Reading a Minibinder's Contact Surface, Substitution by Substitution

Our target is an Fe-S metabolism associated domain-containing protein from Alphaproteobacteria, and the binder is a 66-residue minibinder. No binding was measured here: the structures and the outcomes alike come from computation.

The target sequence is: MTDRPAISDLQEELIDDFALFDDWMDRYRYIIQMGDALPALSAEEMVDGNLLKGCQSQVWLLRGRSDEGRVQLRGTSDAAIVRGLVALMLRVYDDQPAQDILDHPPRFIAEIGLDEHLSPTRKNGLASMVSAIMDEARSAL
The starting design is: MSPEEEDRDFLATLLMKFDAEPAPPLERFLRGGDEEGLEEFLRELEERHPEAREMIAEFRRRRRRR

Computed backbone of the complex, before any changes:
């Protein structure tokens, strides 16, 4: 029995949700809301050992495994838009089988137009998040 | 695209590129056209992010041409 939707379905849901918005101001606000909804991390979790490299803003990414071997992810950031980007990545990839993560790169990023609205520095930070998630999935195989 | 839609899109791009939040002055502009609110927001954005200066100048140029 699966209790987590497939990665391809989750990406399609995100793409569809963003298509409902008429302009990028509304999409921006949605991203902020998703980041504001992320569970808080404790001070013991927000340590340098959990910081992602290559991000100009501070991004903490906690990586673990379920009893069934699924990759488990939690995270936050000190920057509101970046925290929203973390929330998007977690919605798609948290609690997913490692091989499924590796087989499904985050096509939603381009399809919702994020790459056109982020600075190069923010795009590099997003790529670092993707790389860290893929690295964790590889290590879990 | 209407002038209002163009302004909203450009402002969203500014917010996202510079990780800014819509402060109350910007919200007053977005809700009701408060031009002083828009200018206050742009000044504060440029002060915090001097690298935004050229995009802000382009935004103002586009608005003047209408």
């Amino acid at each position: 029995m699966t209790d987590r939707p497939a990665i391809s379905d989750l990406q399609e849901e995100l793409i569809d949700d963003f298509a409902l918005f008429d302009d990028w101001m509304d999409r921006y606000r949605y991203i902020i809301q998703m980041g504001d909804a992320l569970p808080a991390l404790s001070a013991e979790e927000m340590v340098d050992g959990n910081l992602l490299k290559g991000c100009q803003s501070q991004v903490w990414l906690l990586r673990g495994r379920s009893d069934e071997g699924r990759v488990q992810l939690r995270g936050t950031s000190d920057a509101a838009i970046v925290r929203g980007l973390v929330a998007l990545m977690l919605r798609v990839y948290d609690d997913q089988p490692a091989q499924d993560i590796l087989d499904h790169p985050p096509r939603f990023i381009a399809e919702i137009g994020l790459d056109e609205h982020l600075s190069p520095t923010r795009k590099n930070g997003l790529a670092s998040m993707v790389s860290a998630i893929m690295d964790e999935a590889r290590s879990a195989l | 695209m209407s002038p209002e839609e163009e302004d909203r899109d450009f402002l969203a791009t500014l917010l996202m590129k510079f990780d800014a939040e819509p402060a109350p002055p910007l919200e007053r502009f977005l809700r009701g056209g408060d031009e002083e609110g828009l200018e206050e927001f742009l000044r504060e954005l440029e002060e915090r992010h001097p690298e935004a200066r050229e995009m802000i100048a382009e935004f103002r140029r586009r608005r003047r041409r209408r």

This design, our first baseline, meets the target mostly through its first helix and the loop after it. The target offers an acidic edge at Asp22, Asp23 and Asp26, a greasy and aromatic patch around Trp24, Met25, Tyr28 and Ile81, and a further contact region near His117. On the binder, Arg8 forms salt bridges with Asp23 and Asp26, while Ala12, Leu15 and Met16 cover the greasy patch. Thr13 rests against His117. In the loop, Asp19 pairs with the target's Arg122, and the backbone of Ala20 hydrogen-bonds to Tyr28. From the second helix, Leu30 reaches Met25 and Glu27 forms a salt bridge with Arg29.

We begin in the binder's third helix, with alanine in place of Gly37. The predicted effect is neutral, and the baseline stays as it is. Neither residue has a steady contact with the target. Thr13 loses His117 and Met16 loses Ile81 in the model, yet the prediction hardly moves. Position 37 probably matters little because it lies outside the interface.

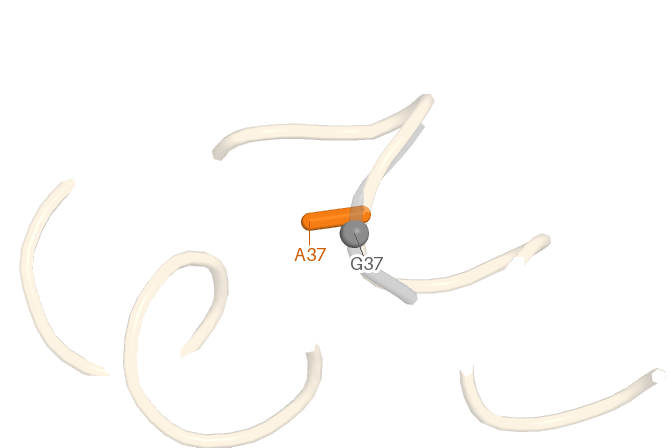
Alanine in place of Gly37, with the old side chain gray and the new one orange, the old binder laid onto the new pose, and no target residue close enough to be drawn. Throughout, dashed lines are the polar contacts of just the one model drawn; a bond that most other predictions lack is treated as absent in the text.

The next variant carries two substitutions, serine in place of Thr13 and methionine in place of Pro22. It is a better predicted binder and becomes the baseline. Ser13 keeps only a faint contact with the target's His117, where threonine had a fuller one. In the loop, Pro22 touches Tyr28 alone, whereas Met22 covers both Met25 and Tyr28. Methionine's longer, greasy side chain may account for the gain, but the pair was tested together, so neither change can claim it.

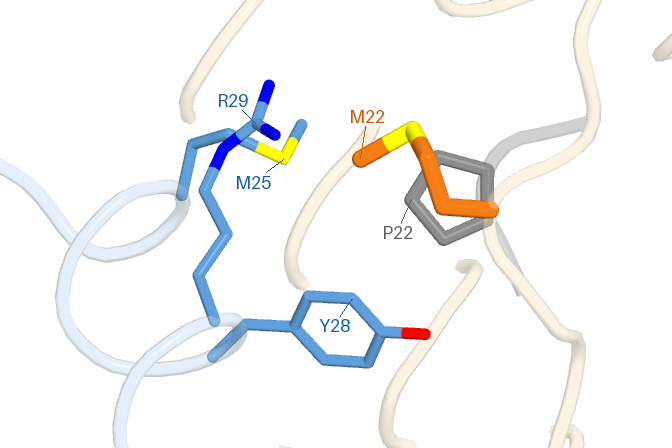
Methionine in place of Pro22, with the target's Met25, Tyr28 and Arg29.

Now methionine in place of Glu27, in the second helix. This variant is a poorer predicted binder, so Glu27 stays. Glutamate forms a salt bridge with the target's Arg29; Met27 has no steady contact at all. Met22 picks up Arg29 in the new model, which does not make up the difference. The likely reason is simple: an uncharged side chain cannot pair with arginine's positive charge.

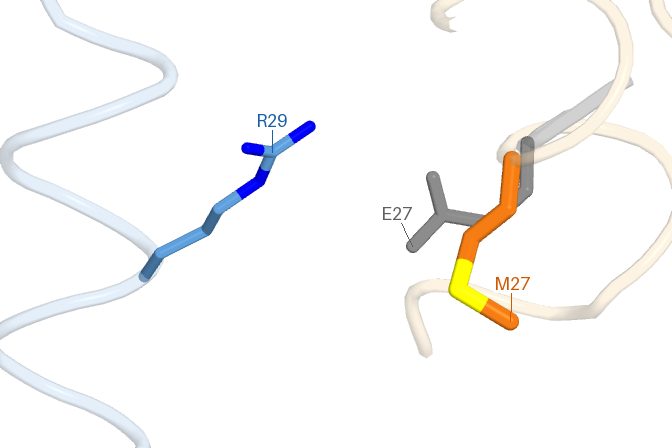
Methionine in place of Glu27, with the target's Arg29.

Another double variant puts asparagine in place of Glu21 and alanine in place of Leu30. The substitutions are predicted to be strongly harmful together, and the baseline is kept. The model no longer places the binder with confidence, so there are no new contacts to read. In the baseline, Glu21 only grazes Tyr28, while Leu30 lies against Met25. Cutting leucine down to alanine removes greasy surface, which makes it the likelier culprit, though the pair does not prove it.

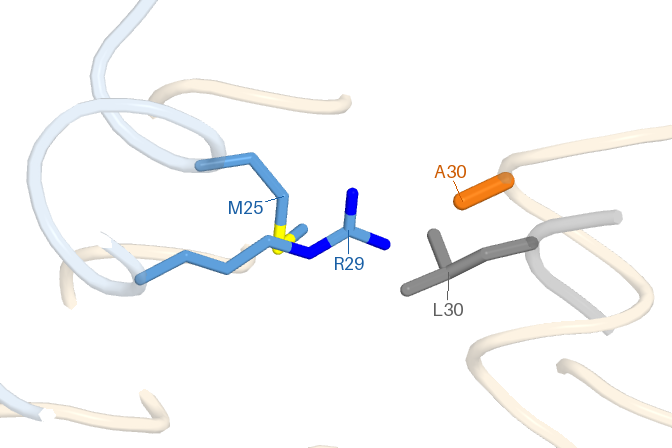
Alanine in place of Leu30, with the target's Met25 and Arg29.

Back in the first helix, consider glycine in place of Ala12. The modelled interface improves by a large margin, and Gly12 joins the baseline. On its face this is a loss, since alanine's contacts with Trp24 and Met25 shrink to light touches. But nearby, Asp9 now meets Asp23, and its side chain hydrogen-bonds to the backbone of Trp24. Met16 trades Ile81 and His117 for Ile31. Perhaps the smaller residue leaves room for its neighbours to settle better.

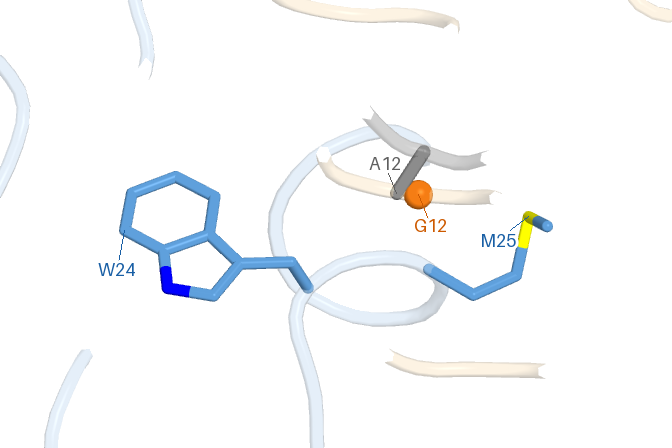
Glycine in place of Ala12, with the target's Trp24 and Met25.

With Asp9 now in play, we look at serine in its place. The variant is a poorer predicted binder and is not carried forward. Here the contacts do not explain the result: serine still touches Asp23 and still hydrogen-bonds to the backbone of Trp24, and Met16 even regains Ile81.

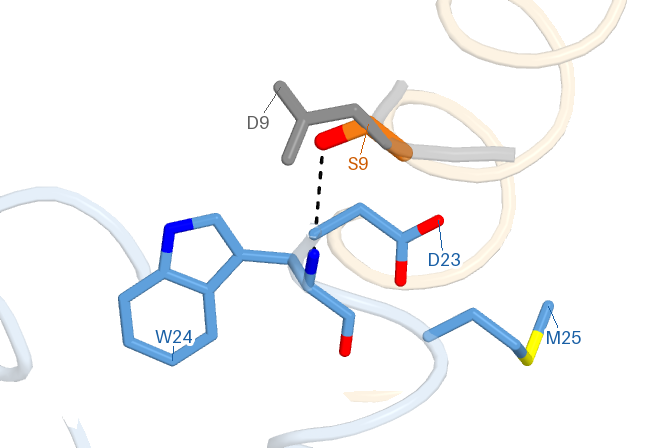
Serine in place of Asp9, with the target's Asp23, Trp24 and Met25.

The following variant has glutamate in place of Asp9 and methionine in place of Lys17. Its predicted effect is negative, so both original residues remain. Glu9 keeps the hydrogen bond to Trp24's backbone but swaps contact with Asp23 for contact with Trp24's side chain. Met17 still lies against His117, Leu118 and Ser119, without the backbone-to-backbone hydrogen bond to His117. Glutamate's extra length may suit this spot less well, but two changes are tangled here.

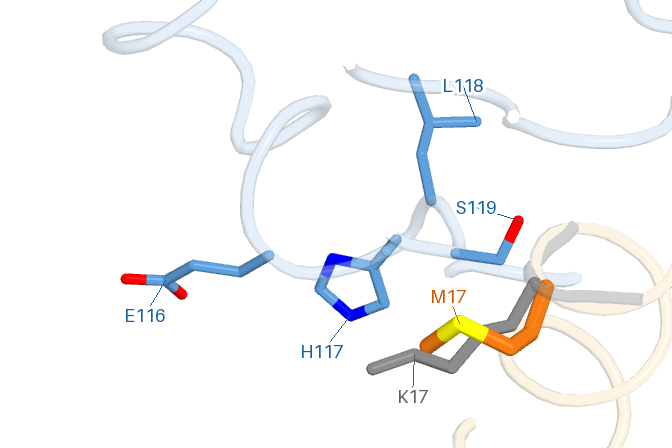
Methionine in place of Lys17, with the target's Glu116, His117, Leu118 and Ser119.

Glutamate in place of Asp9 returns, this time with proline in place of Met22. Again the variant is predicted to be worse than the baseline, which does not change. Glu9 makes the same exchange as before, and Pro22 contacts Tyr28 where methionine contacts Met25. Proline is the shorter, stiffer residue, which may limit its reach, but the loss cannot be divided between the two positions.

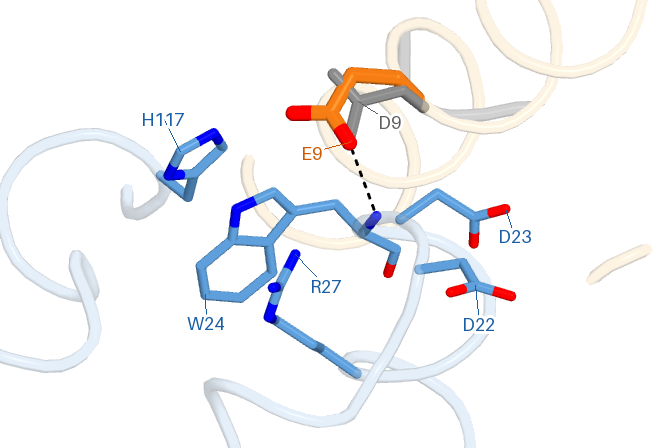
Glutamate in place of Asp9, with the target's Asp22, Asp23, Trp24, Arg27 and His117.

Methionine in place of Lys17 is now tried alone. It is predicted to be harmless, no better and no worse, and lysine stays in the baseline. The backbone hydrogen bond to His117 goes, while contacts with His117, Leu118 and Ser119 persist. Lysine's charge seems to matter little here, perhaps because it has no charged partner. That also shifts suspicion for the earlier double variant toward Glu9.

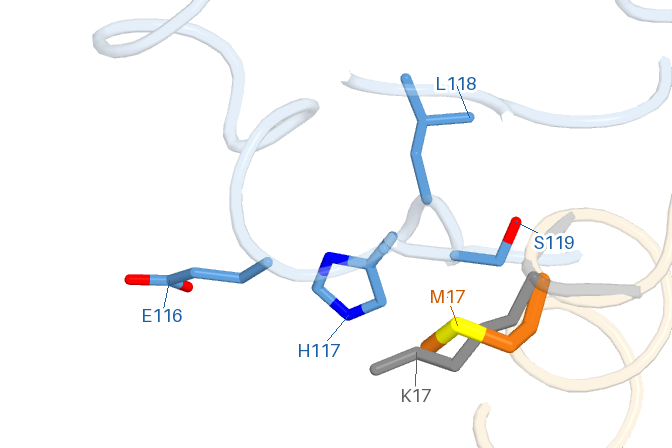
Methionine in place of Lys17 on its own, with the target's Glu116, His117, Leu118 and Ser119.

Next, methionine in place of Arg8. The modelled interface deteriorates badly, and Arg8 is retained. Arginine touches Asp23 and Met25 and forms salt bridges with Asp23 and Asp26. Methionine keeps the touching and adds a backbone hydrogen bond with Met25, but it has no charge to offer the two aspartates. That is the probable cost. Glu5 also ends up near Asp22, a pairing of like charges.

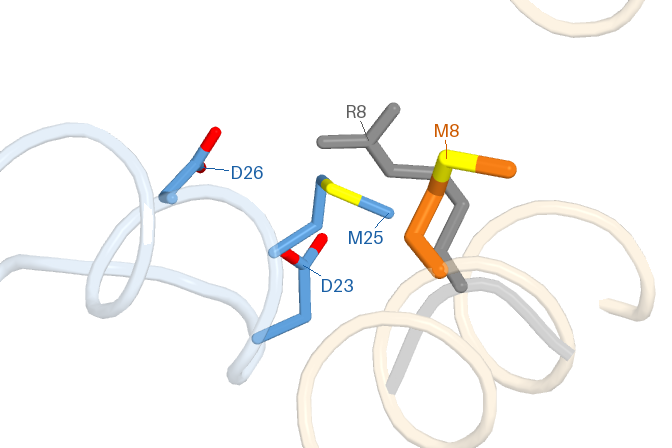
Methionine in place of Arg8, with the target's Asp23, Met25 and Asp26.

That brings us to glutamine in place of Glu5. This variant is a better predicted binder, and it becomes the baseline. Glutamate has no steady contact with the target, while the side chain of Gln5 hydrogen-bonds to the backbone of Asp22. A neutral, polar residue probably suits this acidic edge better than another negative charge.

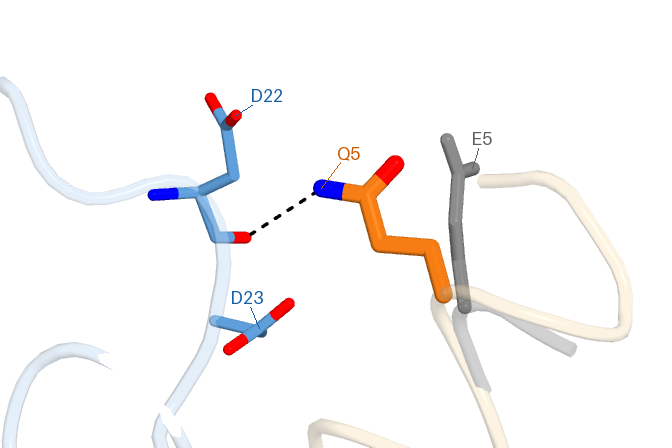
Glutamine in place of Glu5, with the target's Asp22 and Asp23.

Two earlier residues now come back together: alanine in place of Gly12 and threonine in place of Ser13. The variant is a far poorer predicted binder and is set aside. Ala12 recovers its contacts with Trp24 and Met25, and Thr13 gains contact with His117 while keeping a hydrogen bond to it. Meanwhile Met16 loses Ile31, and Asp9 sits close to the like-charged Asp23. More direct contact at 12 again fails to help, in line with the glycine result, though threonine's share is unknown.

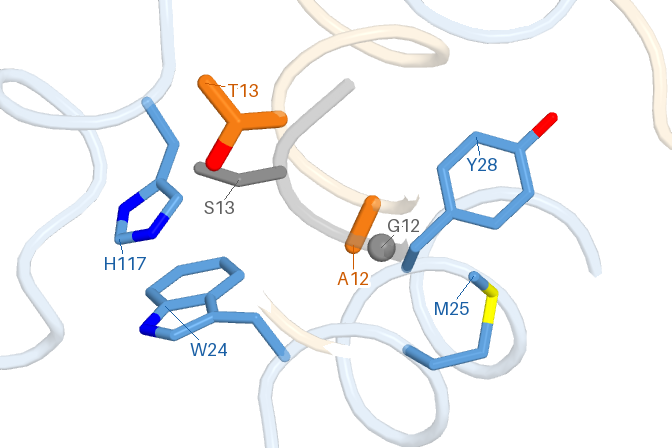
Alanine in place of Gly12 and threonine in place of Ser13, with the target's Trp24, Met25, Tyr28 and His117.

Methionine goes in at two places next, replacing Asp9 and Leu15. The predicted effect is negative, and the baseline holds. Met9 still touches Asp23 and Trp24 but loses the side-chain hydrogen bond to Trp24's backbone. Met15 keeps leucine's contacts with Met25 and Tyr28, while Met22 loses both of those residues. The missing polar group at 9 is a reasonable suspect, not a proven one.

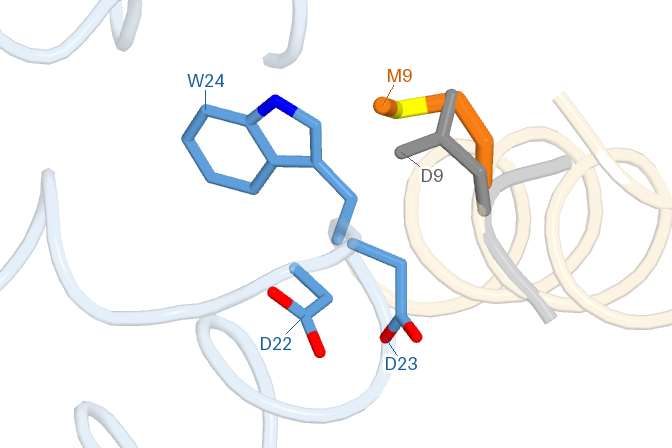
Methionine in place of Asp9, with the target's Asp22, Asp23 and Trp24.

Serine in place of Asp9 gets a second look, now alongside Gln5. Once more it is a poorer predicted binder, and aspartate stays. Serine keeps Asp23 and the hydrogen bond to Trp24's backbone but loses contact with Trp24's side chain. Its smaller size may be part of the reason, although that contact was absent from the earlier comparison.

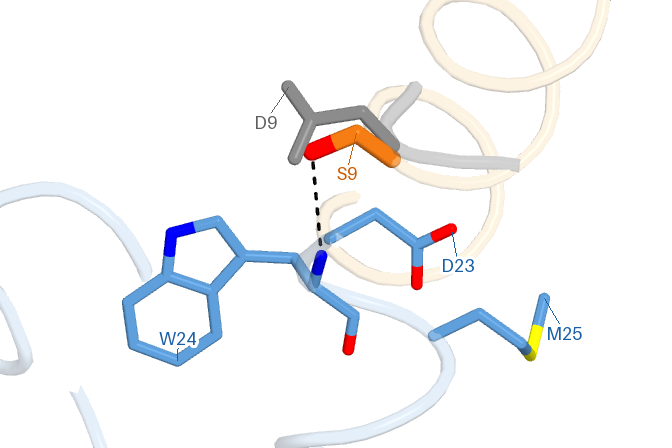
Serine in place of Asp9 beside Gln5, with the target's Asp23, Trp24 and Met25.

At a quieter position in the same helix, phenylalanine takes the place of Leu11. The substitution is predicted to be very harmful and goes no further. Both residues only graze Met25. The visible losses are elsewhere: Met22 leaves Tyr28, and Leu30 leaves Met25. A bulky aromatic ring may disturb its neighbours without earning any contact of its own.

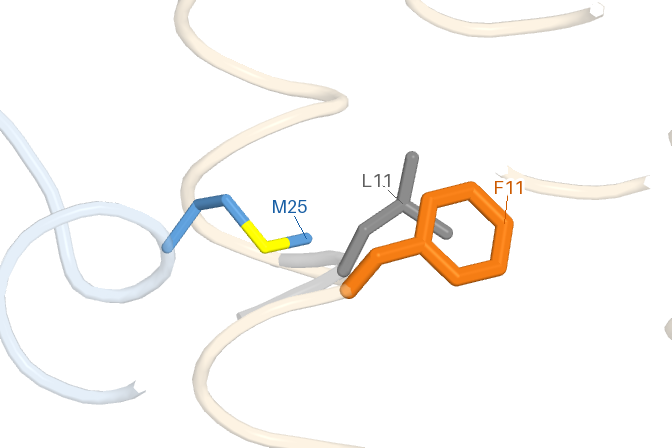
Phenylalanine in place of Leu11, with the target's Met25.

We return to Arg8, with threonine in its place. The variant is predicted to bind less well, and the baseline remains. Threonine keeps Met25 but loses Asp23 and both salt bridges. Arginine's closeness to the target's Arg29, a mild drawback, disappears too. Short and uncharged, threonine probably cannot replace what arginine gives the acidic edge.

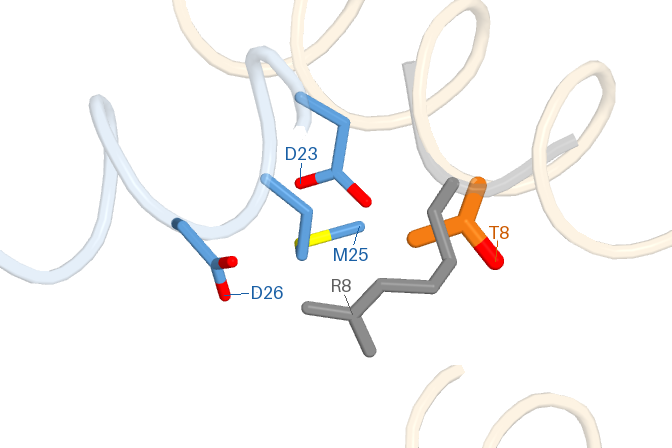
Threonine in place of Arg8, with the target's Asp23, Met25 and Asp26.

The next pair is lysine in place of Asp9 and leucine in place of Met16. The modelled interface suffers heavily, and neither substitution is kept. The binder loses its reliable placement, so the contacts cannot say which change is to blame. What is at stake is clear from the baseline: Asp9's bond to Trp24's backbone, and Met16's cover over Trp24, Tyr28 and Ile31.

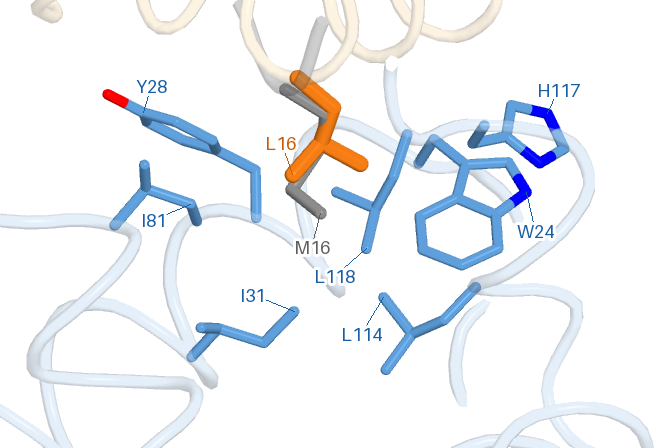
Leucine in place of Met16, with the target's Trp24, Tyr28, Ile31, Ile81, Leu114, His117 and Leu118.

Positions 9 and 16 change together again, with glutamate in place of both Asp9 and Met16. This variant is also a much poorer predicted binder, and the baseline is untouched. Again the model finds no dependable placement. Glu9 appeared before in variants that still held their position, so Glu16 draws more suspicion: a negative charge is a poor match for a greasy, aromatic patch.

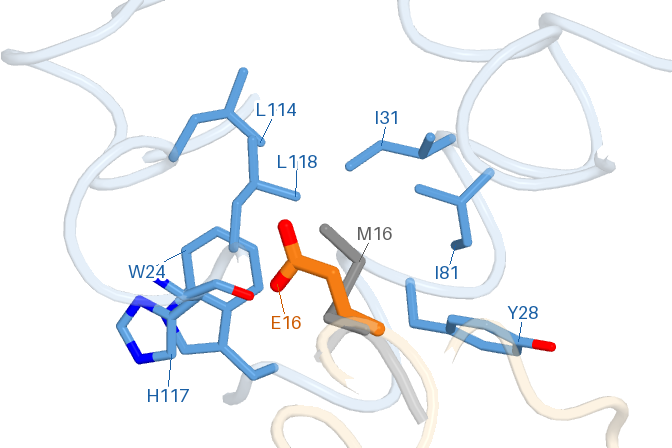
Glutamate in place of Met16, with the variant laid onto the earlier design's pose, and the target's Trp24, Tyr28, Ile31, Ile81, Leu114, His117 and Leu118.

Finally, lysine in place of Arg8 is paired with threonine in place of Leu26. The pair is predicted to be strongly harmful, and the baseline stands. Lys8 preserves arginine's listed contacts, including both salt bridges. Thr26 gives up leucine's light touch on Met25, and Asp9 loses Trp24's side chain. These small changes do not explain so large a drop.

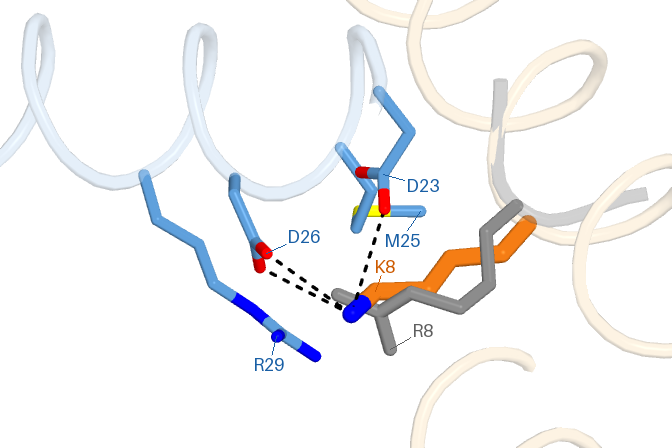
Lysine in place of Arg8, with the target's Asp23, Met25, Asp26 and Arg29.

The best design overall is therefore the one that gained Gln5, carrying Gly12, Ser13 and Met22 as well. It is a far better predicted binder than the starting design.

The final design is: MSPEQEDRDFLGSLLMKFDAEMAPPLERFLRGGDEEGLEEFLRELEERHPEAREMIAEFRRRRRRR

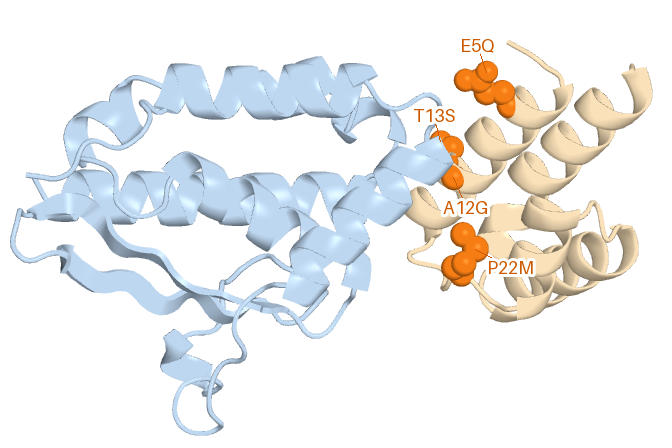
The whole final complex, with the target pale blue, the binder pale orange, and the side chains that differ from the start shown as orange spheres.

So what does this target want from a binder? Along the acidic edge, the predictions favor a long, positively charged residue at 8. Arginine is the safe choice, since lysine was tried only with a second change. They favor neutral, polar glutamine over glutamate at 5. Position 9 is the exception to avoiding negative charge: aspartate outranks serine on its own, and no other replacement, each tested in a pair, does better.

Over the greasy patch, the predictions favor methionine at 16 and leucine at 30, though the evidence against their replacements comes from pairs. Methionine at 22 looks useful with the same caution, as does serine at 13. Position 12 wants to be small, with glycine well ahead of alanine, and position 11 favors leucine over bulky phenylalanine. Glutamate at 27 is worth keeping for Arg29. Leu15, Asp19 and the backbone of Ala20 also hold contacts, but no variant tests them alone. Positions 17 and 37 tolerate the single changes tried.

What the predictions advise against is removing the charge at 8 or 27, or adding bulk at 11 or 12 merely to gain contact. A negative charge at 16 also looks unwise. More contact is not always better: at position 12, the residue that touches less is the one they favor.